# Fitting an antibody to a TonB C-terminal domain

An arginine on one strand of the target, a TonB C-terminal domain-containing protein from unclassified Candidatus Hydrogenedentes, meets both aromatic and acidic side chains of the starting antibody Fv. Everything said here about structure and binding is computed, not measured.

Target: MARTPVRAERSEAKIVERLPTELDVWGSLVQRKVERLWVVPGGIALDAEETTAEVSFVVDRDGNLVGDPIIIKHASDLRLGESGLRAILLAAPFPPLPESFARSQQRVVYGFSLHR

Starting antibody: VH: DVQLQESGPSLVKPSQTLSLTCSVTGDLSRFSLVSWIRKFPGNRLEYMGYVFYDGDTYYNPSLKSRISITRDTSKNQYYLDLNSVTTEDTATYYCANGSLEYWGQGTLVTVSA VL: DIVLTQSPATLSVTPGNSVSLSCRASQSVFGFLHWYQQKSHESPRLLIKFASKLLSGIPSRFSGSGSGTDFTLSINSVETEDFGMYFCQQVFSPPYTFGGGTKLEIK

Predicted structure:
């Protein structure tokens, strides 16, 4: 059964899993870069079931992806997750991790949502 | 330059738990997660699940609550437990890195009485 | 689950000739498809990721194309070391399913 597309009134792309506090500024920079590069798909049906897709990825100290991003949660319309994964691939390399951060890499879970 | 190697028993009895270890060595700067994949007789591959270096996991719904994937970061070892096995779990088991670029050599596990 | 159908199941070829292997997905995986080679008694070897990106160290006679539901692995001028099994895998939607494989064998 075909669903009638509903135009989204808000789109949101943000880190959805809490980062260590030392990465608050870094996380904001990542969000700004991804937000600029995310092409929000048109014509997505916004029924009540699922309007958020999530992408998981890992970044090293230099801001490079470690391995490939993975769509870990799809919205009802699979184009949302596709658009999100593409935005992450385009955004790499990210800003470097701060020198004061003790670990050599950080996993990020990024959410891509459409709302009425 | 990441090297992975599976180890564990080659024979498991039905209803028991299949337990395998993946040992990871080499350049861990390009290592973020371990995937487990199995190949059945007849060349069918099944993606079983993954665990990230930080413990986050995904399990194939076909394995439901039978599967557990864990790790010990101090040993760079990753573990697969598959409970309540049957002869249909007979397969070659592989561990691989997240990009599936580096694979272990595989270990054949036979489930037989 | 996204089903990947590979065809043909077996492909016989004389070395020096070119071949194309097909992988069709039951729904769009966009460009999120990988190709592997597996020879007897070896682990799978990743050849191509994201439909068309050839991995370092893989001979340039291998190439990948396609998007959406239809994907092709091409081998230009097959060499004797190319015989074996070839699998596609979608990396779009978990579980990250594999195709049933194509056996490339000497004619």
């Amino acid at each position: 059964m075909a669903r009638t597309p509903v135009r989204a009134e808000r789109s949101e792309a943000k880190i959805v899993e809490r980062l260590p506090t030392e990465l608050d500024v870094w996380g904001s920079l990542v969000q700004r870069k991804v937000e600029r590069l995310w092409v929000v798909p048109g014509g997505i049906a916004l029924d009540a079931e699922e309007t958020t897709a999530e992408v998981s990825f890992v970044v090293d100290r230099d801001g490079n992806l470690v391995g490939d991003p993975i769509i870990i949660k799809h919205a009802s319309d699979l184009r949302l997750g596709e658009s999100g994964l593409r935005a992450i691939l385009l955004a790499a390399p990210f800003p470097p991790l701060p020198e004061s951060f003790a670990r050599s890499q950080q996993r990020v879970v990024y959410g891509f949502s459409l709302h009425r | 330059d990441v090297q992975l190697q599976e180890s564990g028993p080659s024979l498991v009895k039905p209803s028991q738990t299949l337990s395998l270890t993946c040992s990871v060595t080499g350049d861990l700067s390009r290592f973020s997660l371990v995937s487990w994949i199995r190949k059945f007789p007849g060349n069918r591959l099944e993606y079983m699940g993954y665990v990230f270096y930080d413990g986050d996991t995904y399990y194939n719904p076909s394995l439901k609550s039978r599967i557990s994937i864990t790790r010990d970061t101090s040993k760079n070892q990753y573990y697969l437990d598959l409970n309540s096995v049957t002869t249909e779990d007979t397969a070659t088991y592989y561990c691989a890195n997240g990009s599936l670029e580096y694979w272990g050599q595989g270990t054949l596990v036979t489930v037989s009485a | 689950d996204i089903v990947l159908t590979q065809s043909p199941a077996t492909l016989s070829v004389t070395p020096g000739n070119s071949v194309s292997l097909s992988c069709r997905a039951s729904q769009s995986v966009f460009g999120f498809l990988h190709w592997y080679q597996q020879k007897s008694h070896e682990s799978p070897r990743l050849l191509i990721k994201f439909a068309s990106k050839l991995l370092s160290g893989i001979p340039s006679r291998f190439s990948g194309s396609g998007s959406g539901t239809d994907f092709t692995l091409s081998i230009n001028s097959v060499e004797t070391e190319d015989f074996g099994m070839y699998f596609c895998q979608q990396v779009f939607s978990p579980p990250y399913t594999f195709g049933g494989g194509t056996k490339l064998e000497i004619k």

Numbering is sequential along each chain. Antibody residues are marked heavy-chain or light-chain, and each round modifies the parent, the best design so far.

## Round 1

Light-chain Phe92 in CDR-L3 rests against target Ile71, His74, Leu78 and Glu82. In what direction, if any, would F92N move binding?

Result: Sharply downward, by prediction. No reliable pose emerges, perhaps because a small amide cannot replace the ring's broad nonpolar surface.

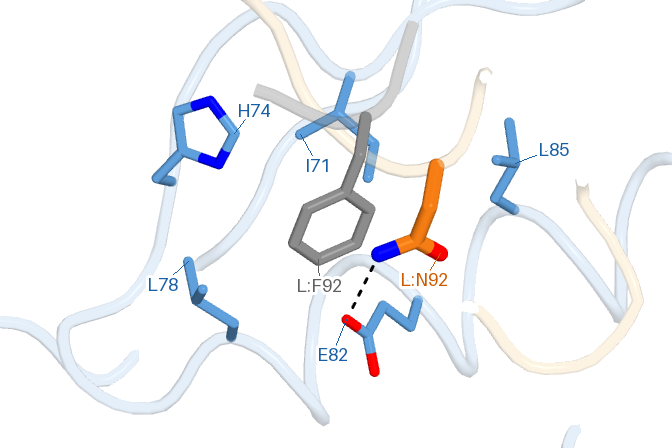
Light-chain F92N, old side chain gray and new orange, with target Ile71, His74, Leu78, Glu82 and Leu85 in blue. In every panel, a dashed line is a polar contact in that particular model; only those that persist from model to model count as bonds in the text.

## Round 2

Light-chain Phe92 also hydrogen-bonds through its backbone to target His74. Does the F92S variant hold on more tightly?

Result: Seemingly not; its predicted grip loosens. Serine keeps the backbone bond but loses the packing. Heavy-chain Ser29 and Ser32 gain hydrogen bonds to target Gln105 and Val66, respectively, apparently without compensating.

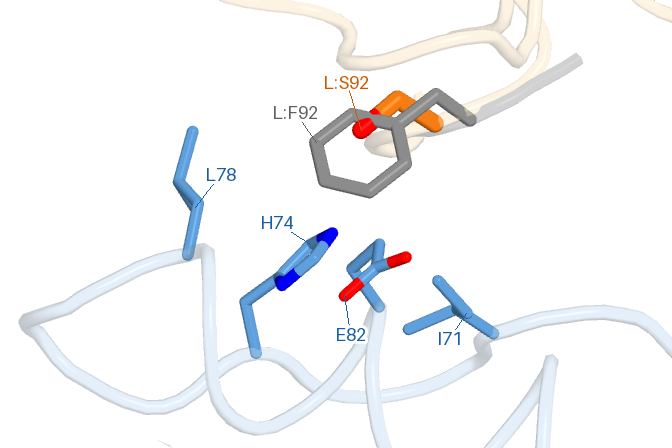
Light-chain F92S with target Ile71, His74, Leu78 and Glu82.

## Round 3

Light-chain Phe30 in CDR-L1 lies against Arg79 and Glu82 on a target helix. Is F30N likely to gain or lose affinity?

Result: Likely to lose much of its predicted affinity. The pose becomes uncertain, suggesting that the ring's cover over these long side chains matters.

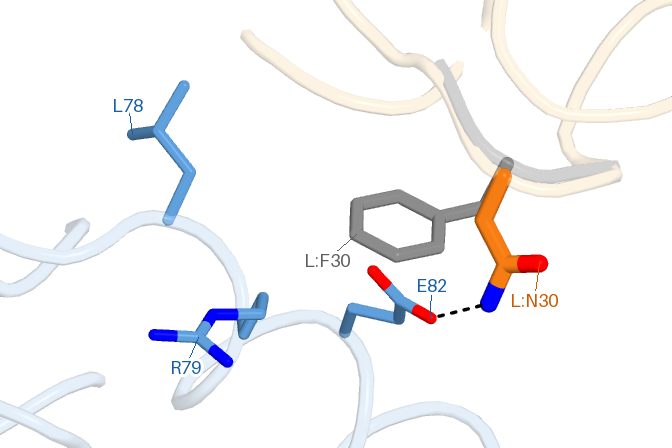
Light-chain F30N with target Leu78, Arg79 and Glu82.

## Round 4

Heavy-chain Tyr50 in CDR-H2 grazes target Ile70 and Ile72. Which way, if any, would Y50D move binding?

Result: Steeply downward in the model, with no dependable pose. A charge beside these isoleucines is probably costly to bury.

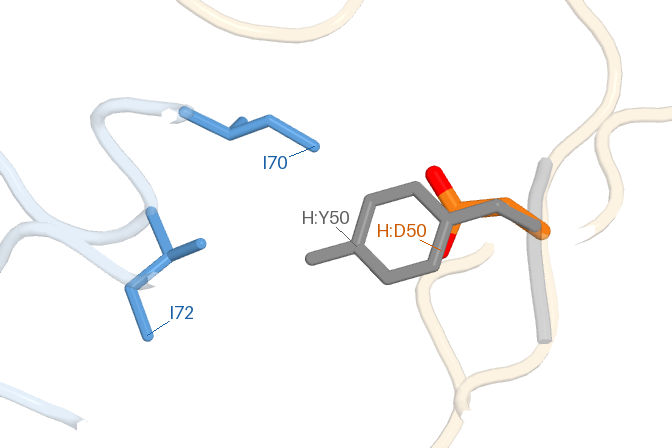
Heavy-chain Y50D, overlaid on the parent's pose, with target Ile70 and Ile72.

## Round 5

Light-chain Lys49, a framework residue, forms a salt bridge with target Asp68. Does the K49R variant hold on more tightly?

Result: Seemingly not; its computed grip stays similar, plausibly because arginine preserves the bridge. Elsewhere, heavy-chain packing grows while light-chain hydrogen bonds disappear. Lysine stays.

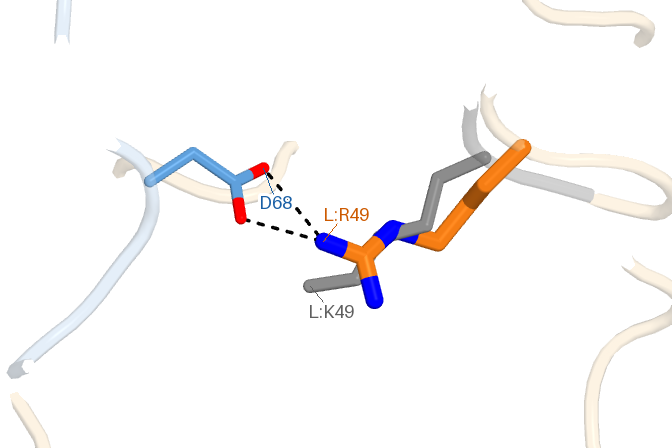
Light-chain K49R with target Asp68.

## Round 6

Light-chain Phe92 covers target Ile71, His74, Leu78 and Glu82. Is F92H likely to gain or lose affinity?

Result: A large loss is predicted, with no trustworthy pose. Histidine's ring is smaller and more polar, and all three replacements suggest a need for hydrophobic bulk. The contacts do not explain why serine suffers least.

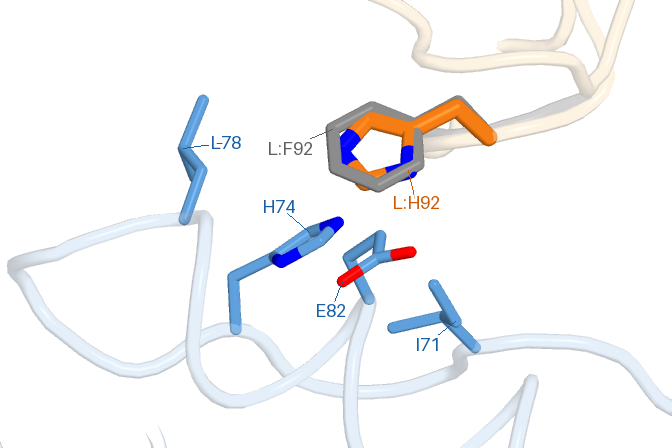
Light-chain F92H, overlaid on the parent's pose, with target Ile71, His74, Leu78 and Glu82.

## Round 7

Light-chain Gly31 in CDR-L1 has no stable target contact, and light-chain Ser93 in CDR-L3 brushes target His74. In what direction would G31I with S93V move binding?

Result: Upward, by prediction, and this becomes the parent. Valine nestles against target His74 and isoleucine grazes target Arg86, while light-chain Tyr96 loses its packing and hydrogen bond. Added nonpolar surface may help, though neither substitution can be credited alone.

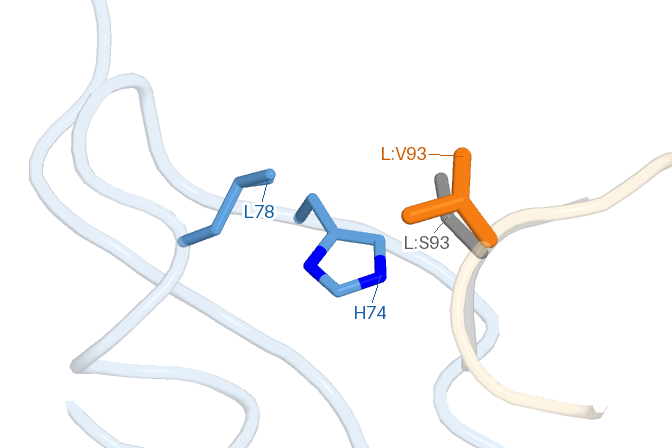
Light-chain S93V with target His74 and Leu78.

## Round 8

Heavy-chain Arg30 in CDR-H1 skims target Leu65 and Val66. Does the R30L variant hold on more tightly?

Result: Seemingly not; its modelled grip loosens greatly. Leucine finds no lasting contact, and the pose shifts, costing heavy-chain contacts with target Gln105 and Arg107. The old side chain's faint contacts do not explain this; it may support the loop's shape.

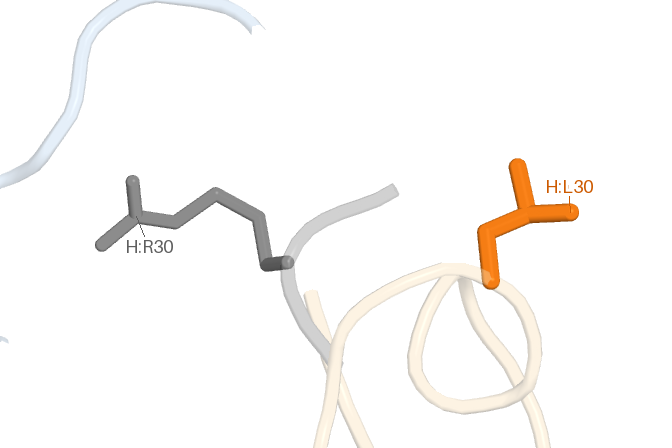
Heavy-chain R30L, with the parent overlaid on the variant's pose.

## Round 9

Heavy-chain Phe52 in CDR-H2 presses against target Val58 and Arg107. Is F52Q likely to gain or lose affinity?

Result: Likely to lose heavily, according to a prediction that settles on no clear pose. Flexible, polar glutamine presumably cannot match a flat ring against valine and arginine.

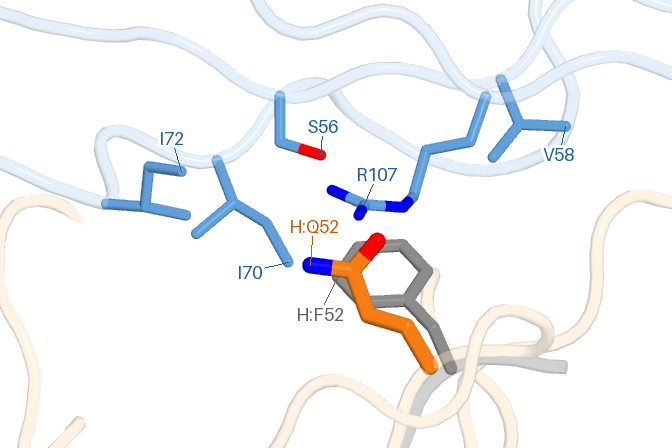
Heavy-chain F52Q, overlaid on the parent's pose, with target Ser56, Val58, Ile70, Ile72 and Arg107.

## Round 10

Light-chain Tyr96 in CDR-L3 now only brushes target Ile70 and Ile71. Which way, if any, would Y96M move binding?

Result: Upward in the model, and the substitution is carried forward. Methionine makes no steady target contact, so the contacts leave the gain unexplained.

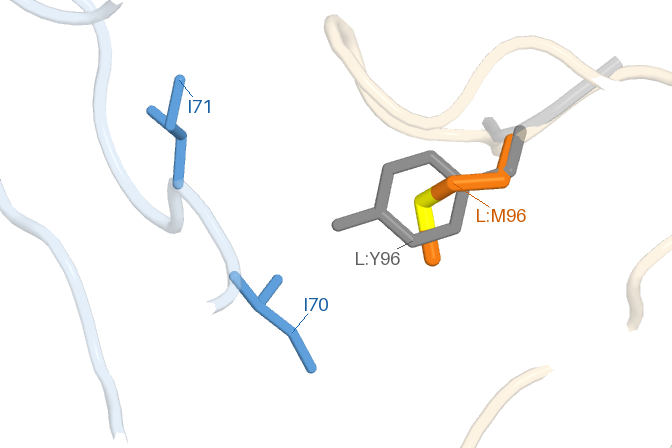
Light-chain Y96M with target Ile70 and Ile71.

## Round 11

Light-chain Ile31 grazes target Arg86, and light-chain Val93 sits against target His74. Does a variant with I31Q and V93T hold on more tightly?

Result: Seemingly not; its predicted grip stays similar, and the parent stands. Glutamine skims target Glu82 and Arg86. Threonine keeps the packing on target His74, probably because it shares valine's shape, and adds a hydrogen bond.

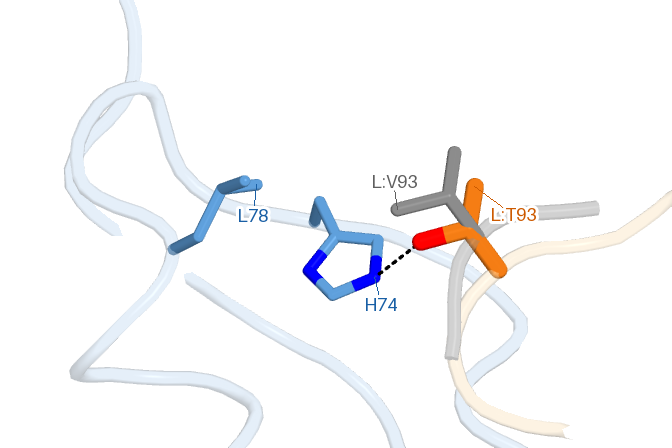
Light-chain V93T with target His74 and Leu78.

## Round 12

Light-chain Ile31 just reaches target Arg86. Is I31L likely to gain or lose affinity?

Result: Likely neither; computed affinity holds, and isoleucine stays. Leucine has no lasting contact, suggesting a tolerant position at the rim.

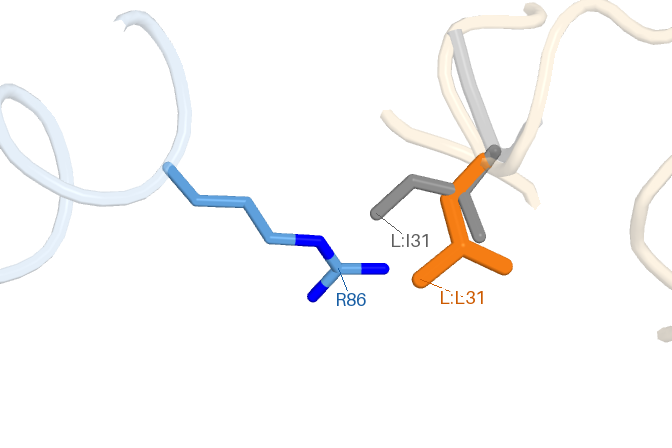
Light-chain I31L with target Arg86.

## Round 13

Light-chain Pro94 in CDR-L3 lightly touches target Ile71. In what direction, if any, would P94L move binding?

Result: Upward, by prediction, giving a new parent. Leucine settles against target Ile70 and Ile72, and light-chain Met96 now also meets that Ile70. Better coverage of this hydrophobic strand is the likely reason.

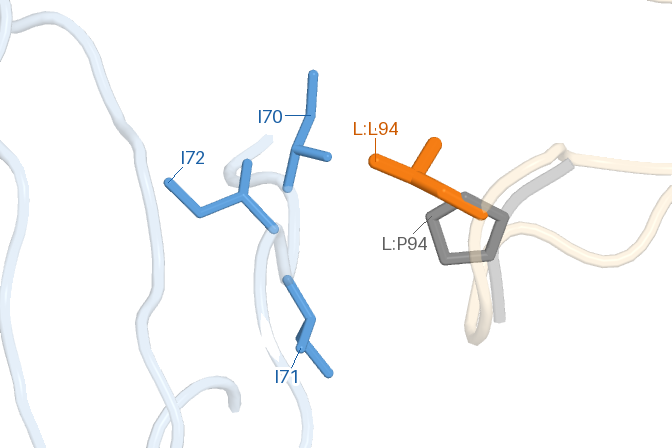
Light-chain P94L with target Ile70, Ile71 and Ile72.

## Round 14

Heavy-chain Tyr53 in CDR-H2 spans target Val58, Gln105, Gln106 and Arg107, hydrogen-bonding to the arginine's backbone. Light-chain Phe30 meets target Arg79 and Glu82. Does heavy-chain Y53R with light-chain F30Y hold on more tightly?

Result: Seemingly not; the predicted grip loosens sharply. In a different pose, the new arginine lacks stable contacts, while the new tyrosine packs and hydrogen-bonds with target Arg32. Repulsion from target Arg107 may contribute, but the two substitutions cannot be separated.

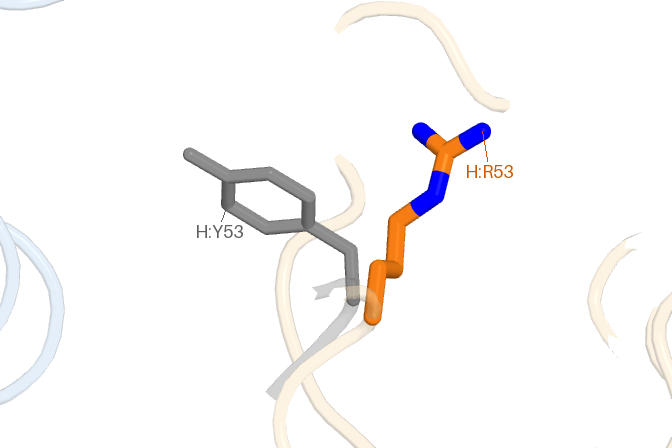
Heavy-chain Y53R, with the parent overlaid on the variant's pose.

## Round 15

Heavy-chain Tyr50 now rests on target Ile70, while heavy-chain Tyr53 bonds to the backbone of target Arg107. Is Y50F with Y53F likely to gain or lose affinity?

Result: Likely neither; predicted affinity holds, and both tyrosines stay. The phenylalanines preserve the packing without that hydrogen bond, so the rings appear to matter more than the hydroxyls.

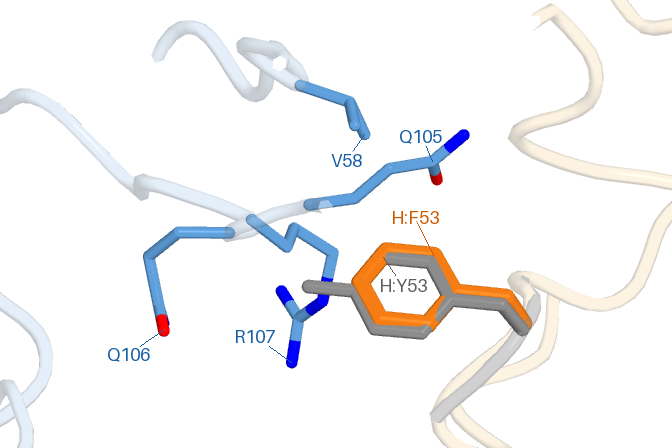
Heavy-chain Y53F with target Val58, Gln105, Gln106 and Arg107.

## Round 16

Heavy-chain Tyr53 and Asp54 both lie against target Arg107, the aspartate forming a salt bridge. Which way would Y53W with D54S move binding?

Result: Far downward in the model. The pose changes, and neither new residue keeps a steady contact. Tryptophan's bulk, the lost charge or both could be responsible.

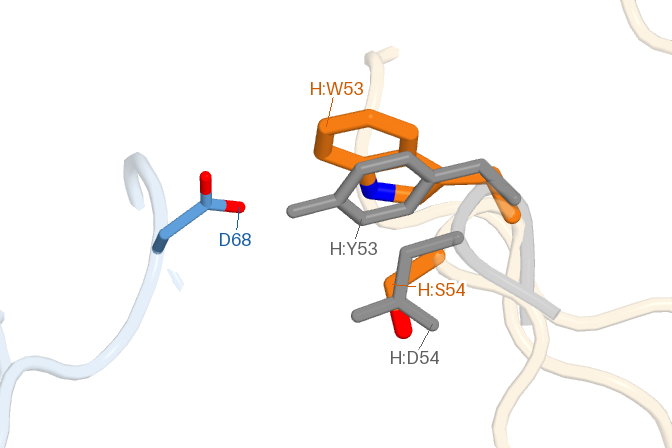
Heavy-chain Y53W and D54S with target Asp68, the parent overlaid on the variant's pose.

## What the target wants

The best design comes from round 13 and carries light-chain G31I, S93V, P94L and Y96M. It is predicted to bind far better than the start, with a confidently modelled interface.

Final antibody: VH: DVQLQESGPSLVKPSQTLSLTCSVTGDLSRFSLVSWIRKFPGNRLEYMGYVFYDGDTYYNPSLKSRISITRDTSKNQYYLDLNSVTTEDTATYYCANGSLEYWGQGTLVTVSA VL: DIVLTQSPATLSVTPGNSVSLSCRASQSVFIFLHWYQQKSHESPRLLIKFASKLLSGIPSRFSGSGSGTDFTLSINSVETEDFGMYFCQQVFVLPMTFGGGTKLEIK

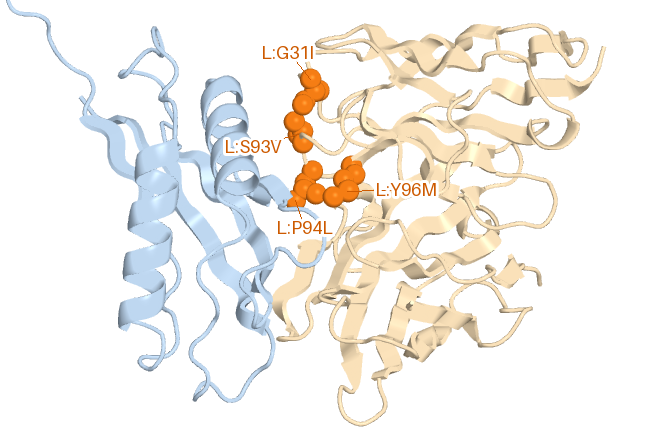
The final complex, target pale blue and antibody pale orange, with side chains that differ from the start as orange spheres.

The predictions favor phenylalanine at light-chain positions 30 and 92 against the target helix, and aromatic rings at heavy-chain positions 52 and 53 beside target Val58 and Arg107. The favored design keeps salt bridges from heavy-chain Asp54 and Asp56 to target Arg107, and a positive light-chain residue 49 opposite target Asp68.

Around target Ile70 and Ile72, they favor light-chain Leu94 and Met96, with tyrosine or phenylalanine at heavy-chain position 50. Valine or threonine at light-chain position 93 suits target His74, while light-chain position 31 seems permissive.

They argue against polar replacements for the interface phenylalanines tested, an acid at heavy-chain position 50, leucine in place of heavy-chain Arg30, and the paired substitutions that put arginine or tryptophan at heavy-chain position 53.